Mutations in a minibinder against a DUF3718 domain-containing protein

The target is the DUF3718 domain-containing protein from Ferrimonas balearica.

Target sequence: MKAVALTAMISLGFIATSQAASVEFVPQDRSTATKLCIAAATMKPMQLRQAIKHQGLTEQSAVRAIDCNDENIATFAARYNPDRRSVRRLGVYAPQGTVTIQEQAQTHSDTPVVIALTGRYR

Starting binder sequence: SPEADLRFFRRVRRRVRRMPLSEGIETLTRTLRQLVREGASEALLERMFGLFDKVMELDEAARAQ

This is the structural model for those sequences.
């Protein structure tokens, strides 16, 4: 029977493999700020630019105006967005001392990390 | 002026092509921050961000090998 087919999953358990923990954001409201916080945490550069533009902002005005869970949106993106390009683009507009890009640490967890997310205008 | 902006962009692009990708990213980050502070034209910023995205894409590809 096909129990040996799961052996391919061992090779997929790539050693590269500190596997990242999944993160799930639960927006606490439907505001523009909260929508852009999710976008900053999850989107690739062009998607993020378009999401910001769709809300009537520029990347610069978003970084100046928005905090995500009490962090600047660029710092929040650096914490959660795995796409380093999006993080670096927002970082152009951020104050000095922006958190450096971190890869999410691999965790052994049966459930995703759930983060309540509120965006606020400063 | 549009002509001066294009000359500046080409100079930066040439310089960045001659350096390691990670150094290019840091150079472009500093340059973009300065251009934003100086109120550079949107056209120049668009060209500069295009180069930035390209260099970052190449850096990601190099890391993925």
């Amino acid at each position: 029977m096909k129990a040996v087919a799961l052996t391919a999953m061992i090779s997929l358990g790539f050693i590269a493999t500190s596997q990242a923990a999944s993160v799930e954001f639960v927006p606490q409201d439907r505001s523009t700020a909260t929508k852009l916080c999710i976008a900053a945490a999850t989107m690739k550069p062009m998607q993020l630019r378009q999401a910001i533009k769709h809300q009537g902002l520029t990347e610069q005005s978003a970084v100046r105006a928005i905090d995500c869970n009490d962090e600047n949106i660029a710092t929040f993106a650096a914490r959660y967005n795995p796409d380093r390009r999006s993080v670096r683009r927002l970082g152009v507009y951020a104050p000095q001392g922006t958190v450096t890009i971190q890869e999410q640490a691999q965790t052994h967890s049966d459930t995703p990390v759930v983060i309540a997310l509120t965006g606020r205008y400063r | 002026s549009p002509e001066a902006d294009l000359r500046f962009f080409r100079r930066v692009r040439r310089r960045v092509r001659r350096m390691p990708l990670s150094e290019g990213i840091e150079t472009l980050t500093r340059t973009l921050r300065q251009l934003v502070r100086e109120g550079a034209s949107e056209a120049l910023l668009e060209r500069m961000f295009g180069l930035f995205d390209k260099v970052m894409e190449l850096d990601e590809a190099a890391r993925a090998q």

All structures and binding effects described here are computed predictions, not measurements.

1. Versus the starting design, M56E is predicted to bind about equally well. Met56, on binder helix 3, rests against target Arg85 and Arg88. Glutamate forms a salt bridge with Arg88, but binder Asp53 loses its bridge to target Arg89, so the changes may cancel. Met56 stays.

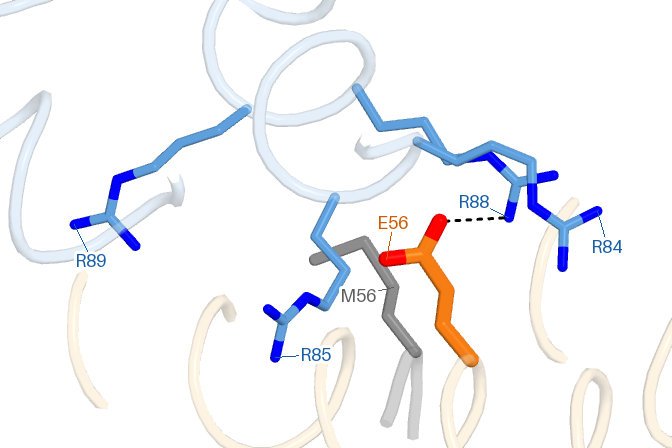
M56E beside target Arg84, Arg85, Arg88 and Arg89, with the old side chain gray, the new one orange and target residues blue. In every panel, a dashed line is a polar contact in that particular model; a bond that most other predictions lack is treated as absent in the text.

2. In the modelling, M56W appears to be neutral. Tryptophan keeps target Arg88 and trades Arg85 for Ile101, while the binder shifts, making some contacts and breaking others. The extra bulk brings no evident benefit and is not kept.

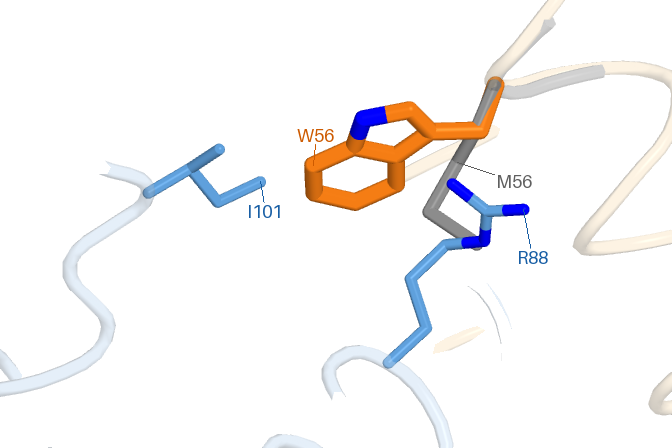
M56W with target Arg88 and Ile101, the old binder overlaid on the new pose.

3. The R63A variant's predicted affinity is maintained. Alanine, near the end of binder helix 3, gives up contact with target Arg84 but also removes a positive charge beside it, plausibly an even trade. Arg63 stays.

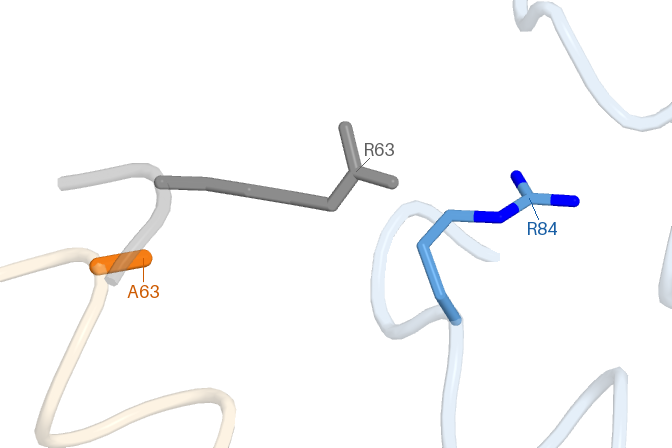
R63A beside target Arg84.

4. When introduced into this binder, D53E improves predicted binding. The longer acid on helix 3 loses the salt bridge to target Arg89 and only grazes Pro45 and Met46, while binder Glu57 settles against target Arg85. These contacts do not readily explain the gain. This variant becomes the working design.

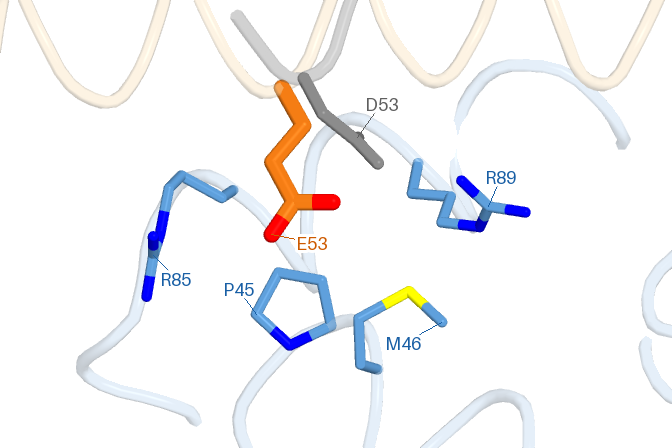
D53E among target Pro45, Met46, Arg85 and Arg89.

5. E46W is expected to weaken binding. Glu46, on binder helix 3, forms a salt bridge with target Arg49. Tryptophan lies against the same arginine without pairing its charge, which suggests that contact alone is insufficient here. Glu46 stays.

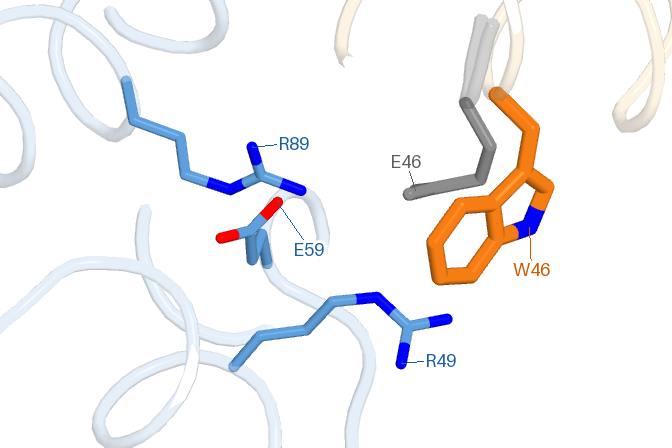
E46W near target Arg49, Glu59 and Arg89.

6. Versus the working design, E57D is predicted to bind better. The shorter acid on helix 3 keeps its salt bridge to target Arg85, while binder Glu53 takes over the packing against that residue. Binder Glu42 also gains a bridge to target Arg49, so the benefit may be indirect. The mutation is carried forward.

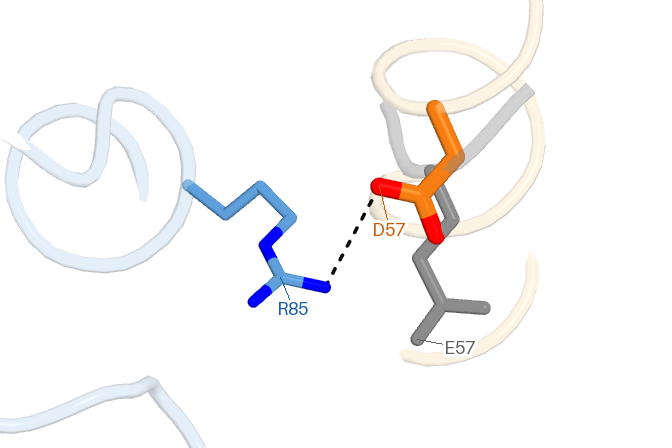
E57D beside target Arg85.

7. In the modelling, V36S appears to compromise binding severely. Val36, on binder helix 2, sits against target Tyr93. Serine hydrogen-bonds to that tyrosine and touches target Gln60, but the binder shifts and its Arg33 hydrogen bond moves from the backbone of target Gly91 to that of Val92. A nonpolar contact here probably helps seat the helix, and Val36 stays.

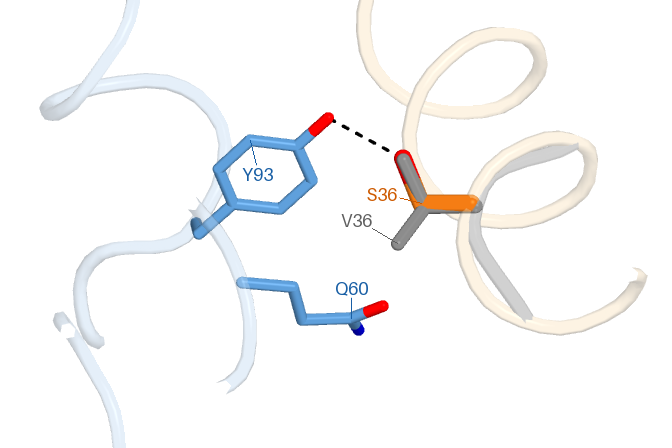
V36S with target Gln60 and Tyr93, the old binder overlaid on the new pose.

8. The T29D variant's predicted affinity increases. Thr29, on binder helix 2, hardly reaches target Arg88, whereas aspartate forms a salt bridge with it, as binder Glu26 now does too. Two acids about a turn apart seem to suit this arginine better than the packing from binder Ile25 that is lost. T29D joins the working design.

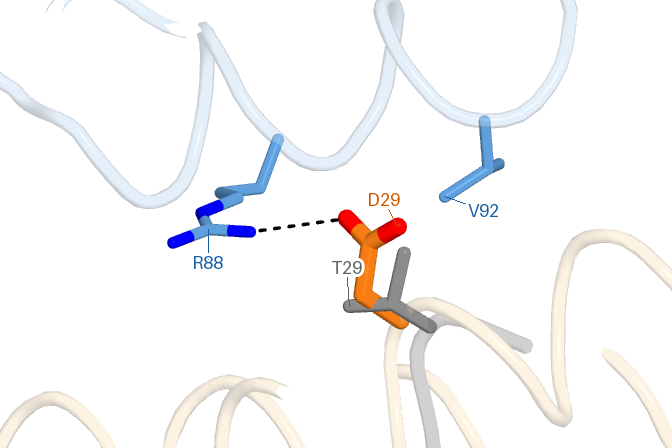
T29D near target Arg88 and Val92.

9. Introducing D59N has essentially no effect on predicted binding. The neutral amide on helix 3 loses the salt bridge to target Arg84, and binder Met56 also lets go of that arginine. Arg84 therefore seems to contribute little. The working design is unchanged.

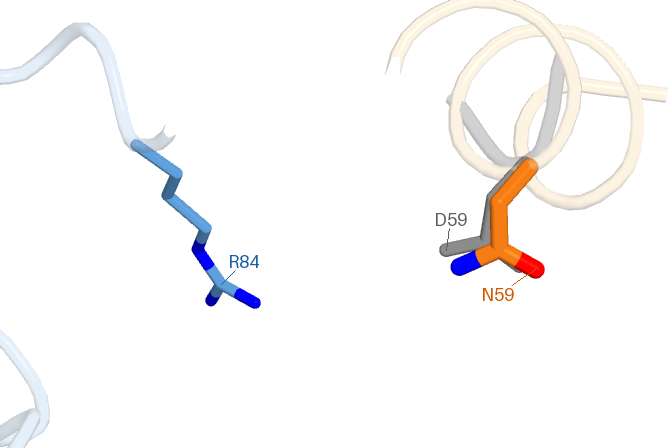
D59N beside target Arg84.

10. I25V is expected to leave binding as is. Ile25, on binder helix 2, now only brushes target Arg84 and Arg88, and the smaller valine brushes Arg88 alone. Binder Met56 and Asp59 again lose their Arg84 contacts without evident cost. Ile25 stays.

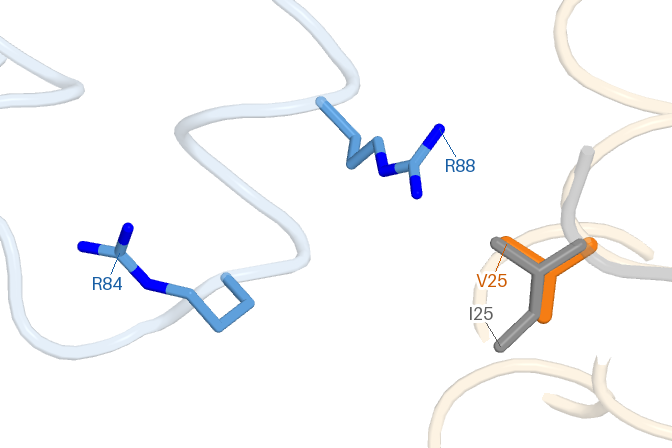
I25V near target Arg84 and Arg88.

11. Versus the working design, F52L is predicted to bind about equally well. Both side chains lean from helix 3 onto target Arg88, suggesting that this contact can do without an aromatic ring. With no gain, Phe52 is retained.

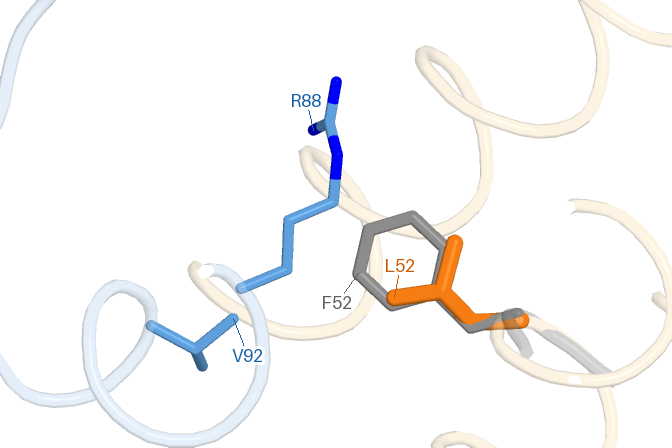
F52L near target Arg88 and Val92.

12. In the modelling, R63K appears to be neutral. Lysine still places a positive charge near target Arg84 and lacks the arginine's salt bridge to target Glu103. A new bridge from binder Glu60 to Arg84 may compensate, or position 63 may matter little, as the alanine variant also suggests. Arg63 stays.

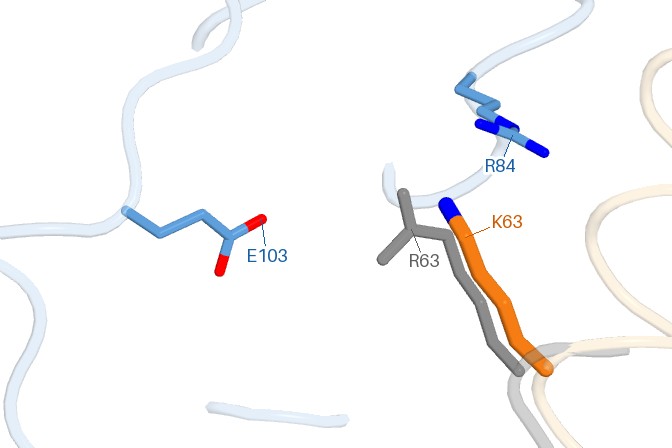
R63K near target Arg84 and Glu103.

13. The R33H variant's predicted affinity decreases. Arg33, on binder helix 2, lies against target Val92 and hydrogen-bonds to the Gly91 backbone. Histidine keeps Val92, touches Gln96 and bonds to the Ala94 backbone instead, while binder Glu26 loses its bridge to target Arg88. The substitute hydrogen bond apparently does not make up for these losses, and Arg33 stays.

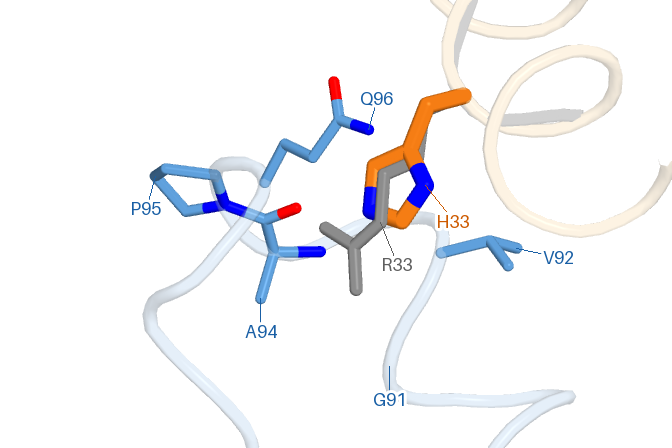
R33H with target Gly91, Val92, Ala94, Pro95 and Gln96.

14. When introduced into the working design, D57E has no appreciable effect on predicted binding. Glutamate keeps the salt bridge to target Arg85 and adds packing against it. This reverses the earlier favorable mutation without a matching loss, so aspartate's advantage may depend on the background, which now includes T29D. Asp57 stays.

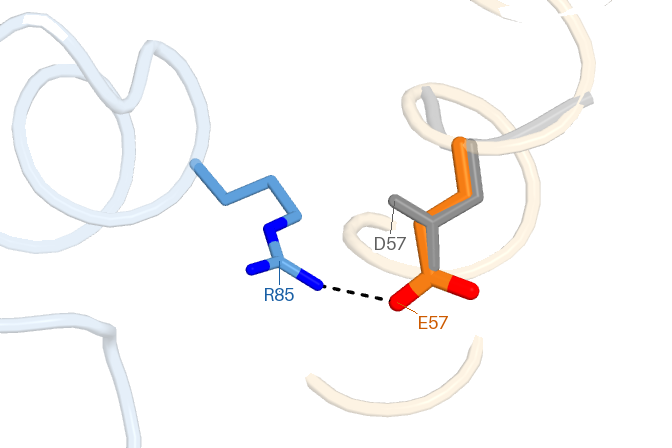
D57E beside target Arg85.

15. F49W is expected to weaken binding. Phe49, on binder helix 3, nestles against target Arg89, Val92 and Tyr93. Tryptophan gains Arg88 but leaves Tyr93, and binder Leu32 loses its contact with Val92. The larger ring probably disrupts a closely fitted nonpolar cluster, and it is not kept.

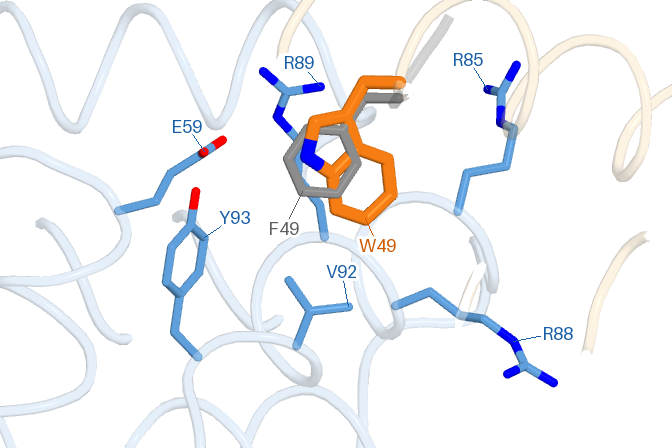
F49W among target Glu59, Arg85, Arg88, Arg89, Val92 and Tyr93.

16. Versus the working design, E46R is predicted to bind far worse. Binder Glu46 now bridges both target Arg49 and Arg89, despite lying near target Glu59. Arginine finds no stable contact, and binder Glu42 also loses its bridge to Arg49. Together with E46W, this points to a need for negative charge here, with repulsion probably adding to the cost. Glu46 stays.

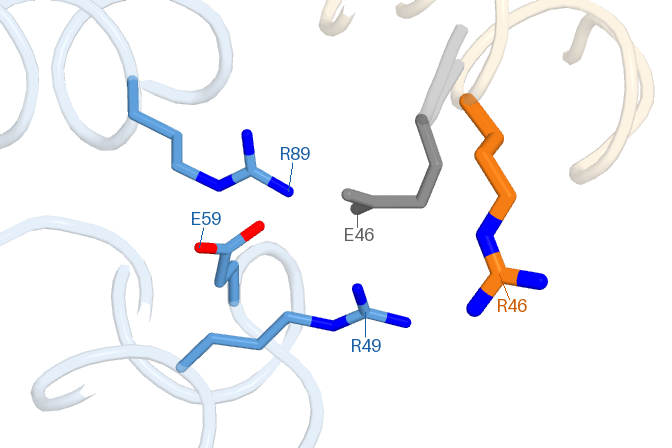
E46R near target Arg49, Glu59 and Arg89.

17. In the modelling, R33N appears to compromise binding severely. The short asparagine loses the hydrogen bond to target Gly91 and scarcely reaches Val92. Binder Leu32 also parts from Val92, and binder Glu26 from target Arg88. As with histidine, the likely problem is losing arginine's reach across Val92 to the backbone. Arg33 stays.

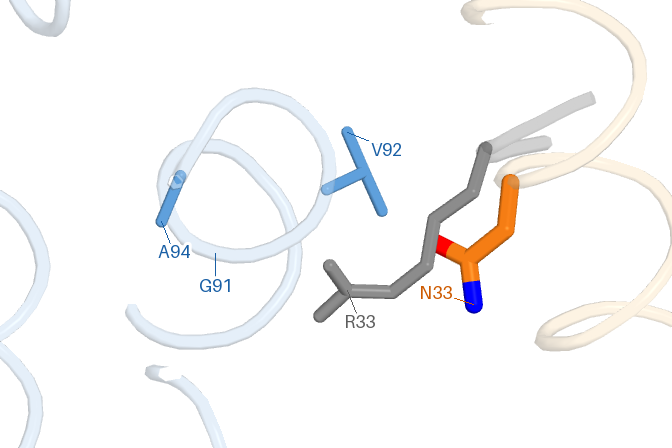
R33N with target Gly91, Val92 and Ala94.

18. The D29Q variant's predicted affinity decreases. Glutamine replaces the salt bridge to target Arg88 with a hydrogen bond, and binder Met56 loses its contacts with target Arg84. Since neutral threonine and glutamine both fare worse than aspartate, charge is probably what helps here. Asp29 stays.

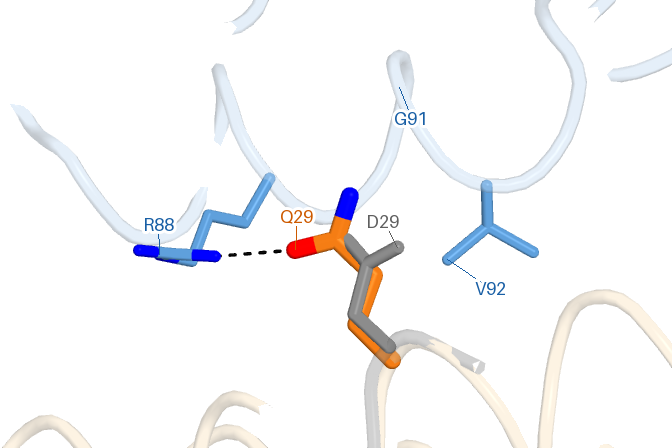
D29Q near target Arg88, Gly91 and Val92.

19. Introducing M56Q has essentially no effect on predicted binding. Glutamine leaves target Arg84 but still lies along Arg85 and Arg88. Binder Glu26 and Asp29 lose their bridges to Arg88, as does binder Glu53 to target Arg89. New contacts from binder Ile25 to Arg88 and binder Glu42 to target Lys53 may compensate, but the result cautions against treating the Asp29 bridge as indispensable. Met56 stays.

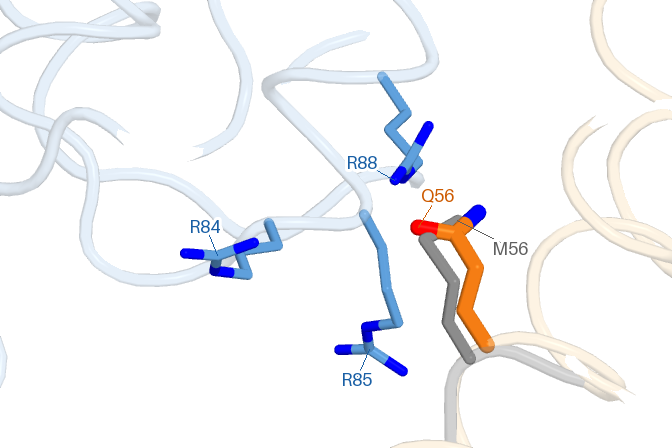
M56Q beside target Arg84, Arg85 and Arg88.

The best design overall carries T29D, D53E and E57D. It is predicted to bind far better than the starting design, and its interface is modelled with confidence.

Final binder sequence: SPEADLRFFRRVRRRVRRMPLSEGIETLDRTLRQLVREGASEALLERMFGLFEKVMDLDEAARAQ

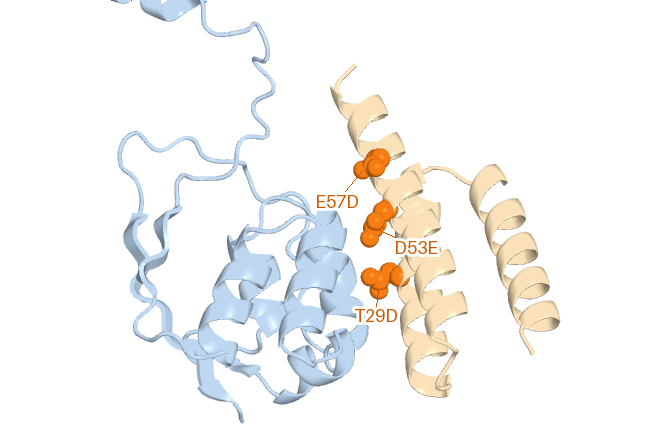
The final complex, with the target pale blue, the binder pale orange and the side chains changed by T29D, D53E and E57D as orange spheres.

The predictions favor a binder that covers target Val92 and Tyr93 with closely fitted nonpolar side chains and meets the surrounding arginines with acids. Binder Phe49 and Val36 form that nonpolar center alongside Leu32, which is itself untested. Next to them, binder position 33 favors arginine, long enough to lie against target Val92 and hydrogen-bond to the Gly91 backbone.

Among the binder's acids, the clearest preferences are Glu46, facing target Arg49 and Arg89, and Asp29, facing target Arg88. Glutamate is favored over aspartate at binder position 53, where it bridges target Arg89 in the final model, and either acid serves at position 57 against target Arg85 in the final background. Binder positions 25, 52, 56, 59 and 63 tolerate the substitutions tried but gain nothing from them. The predictions argue against a small polar residue at 36, a larger ring at 49, a shorter side chain at 33 and loss of the acid at 29 or 46, especially by charge reversal at 46.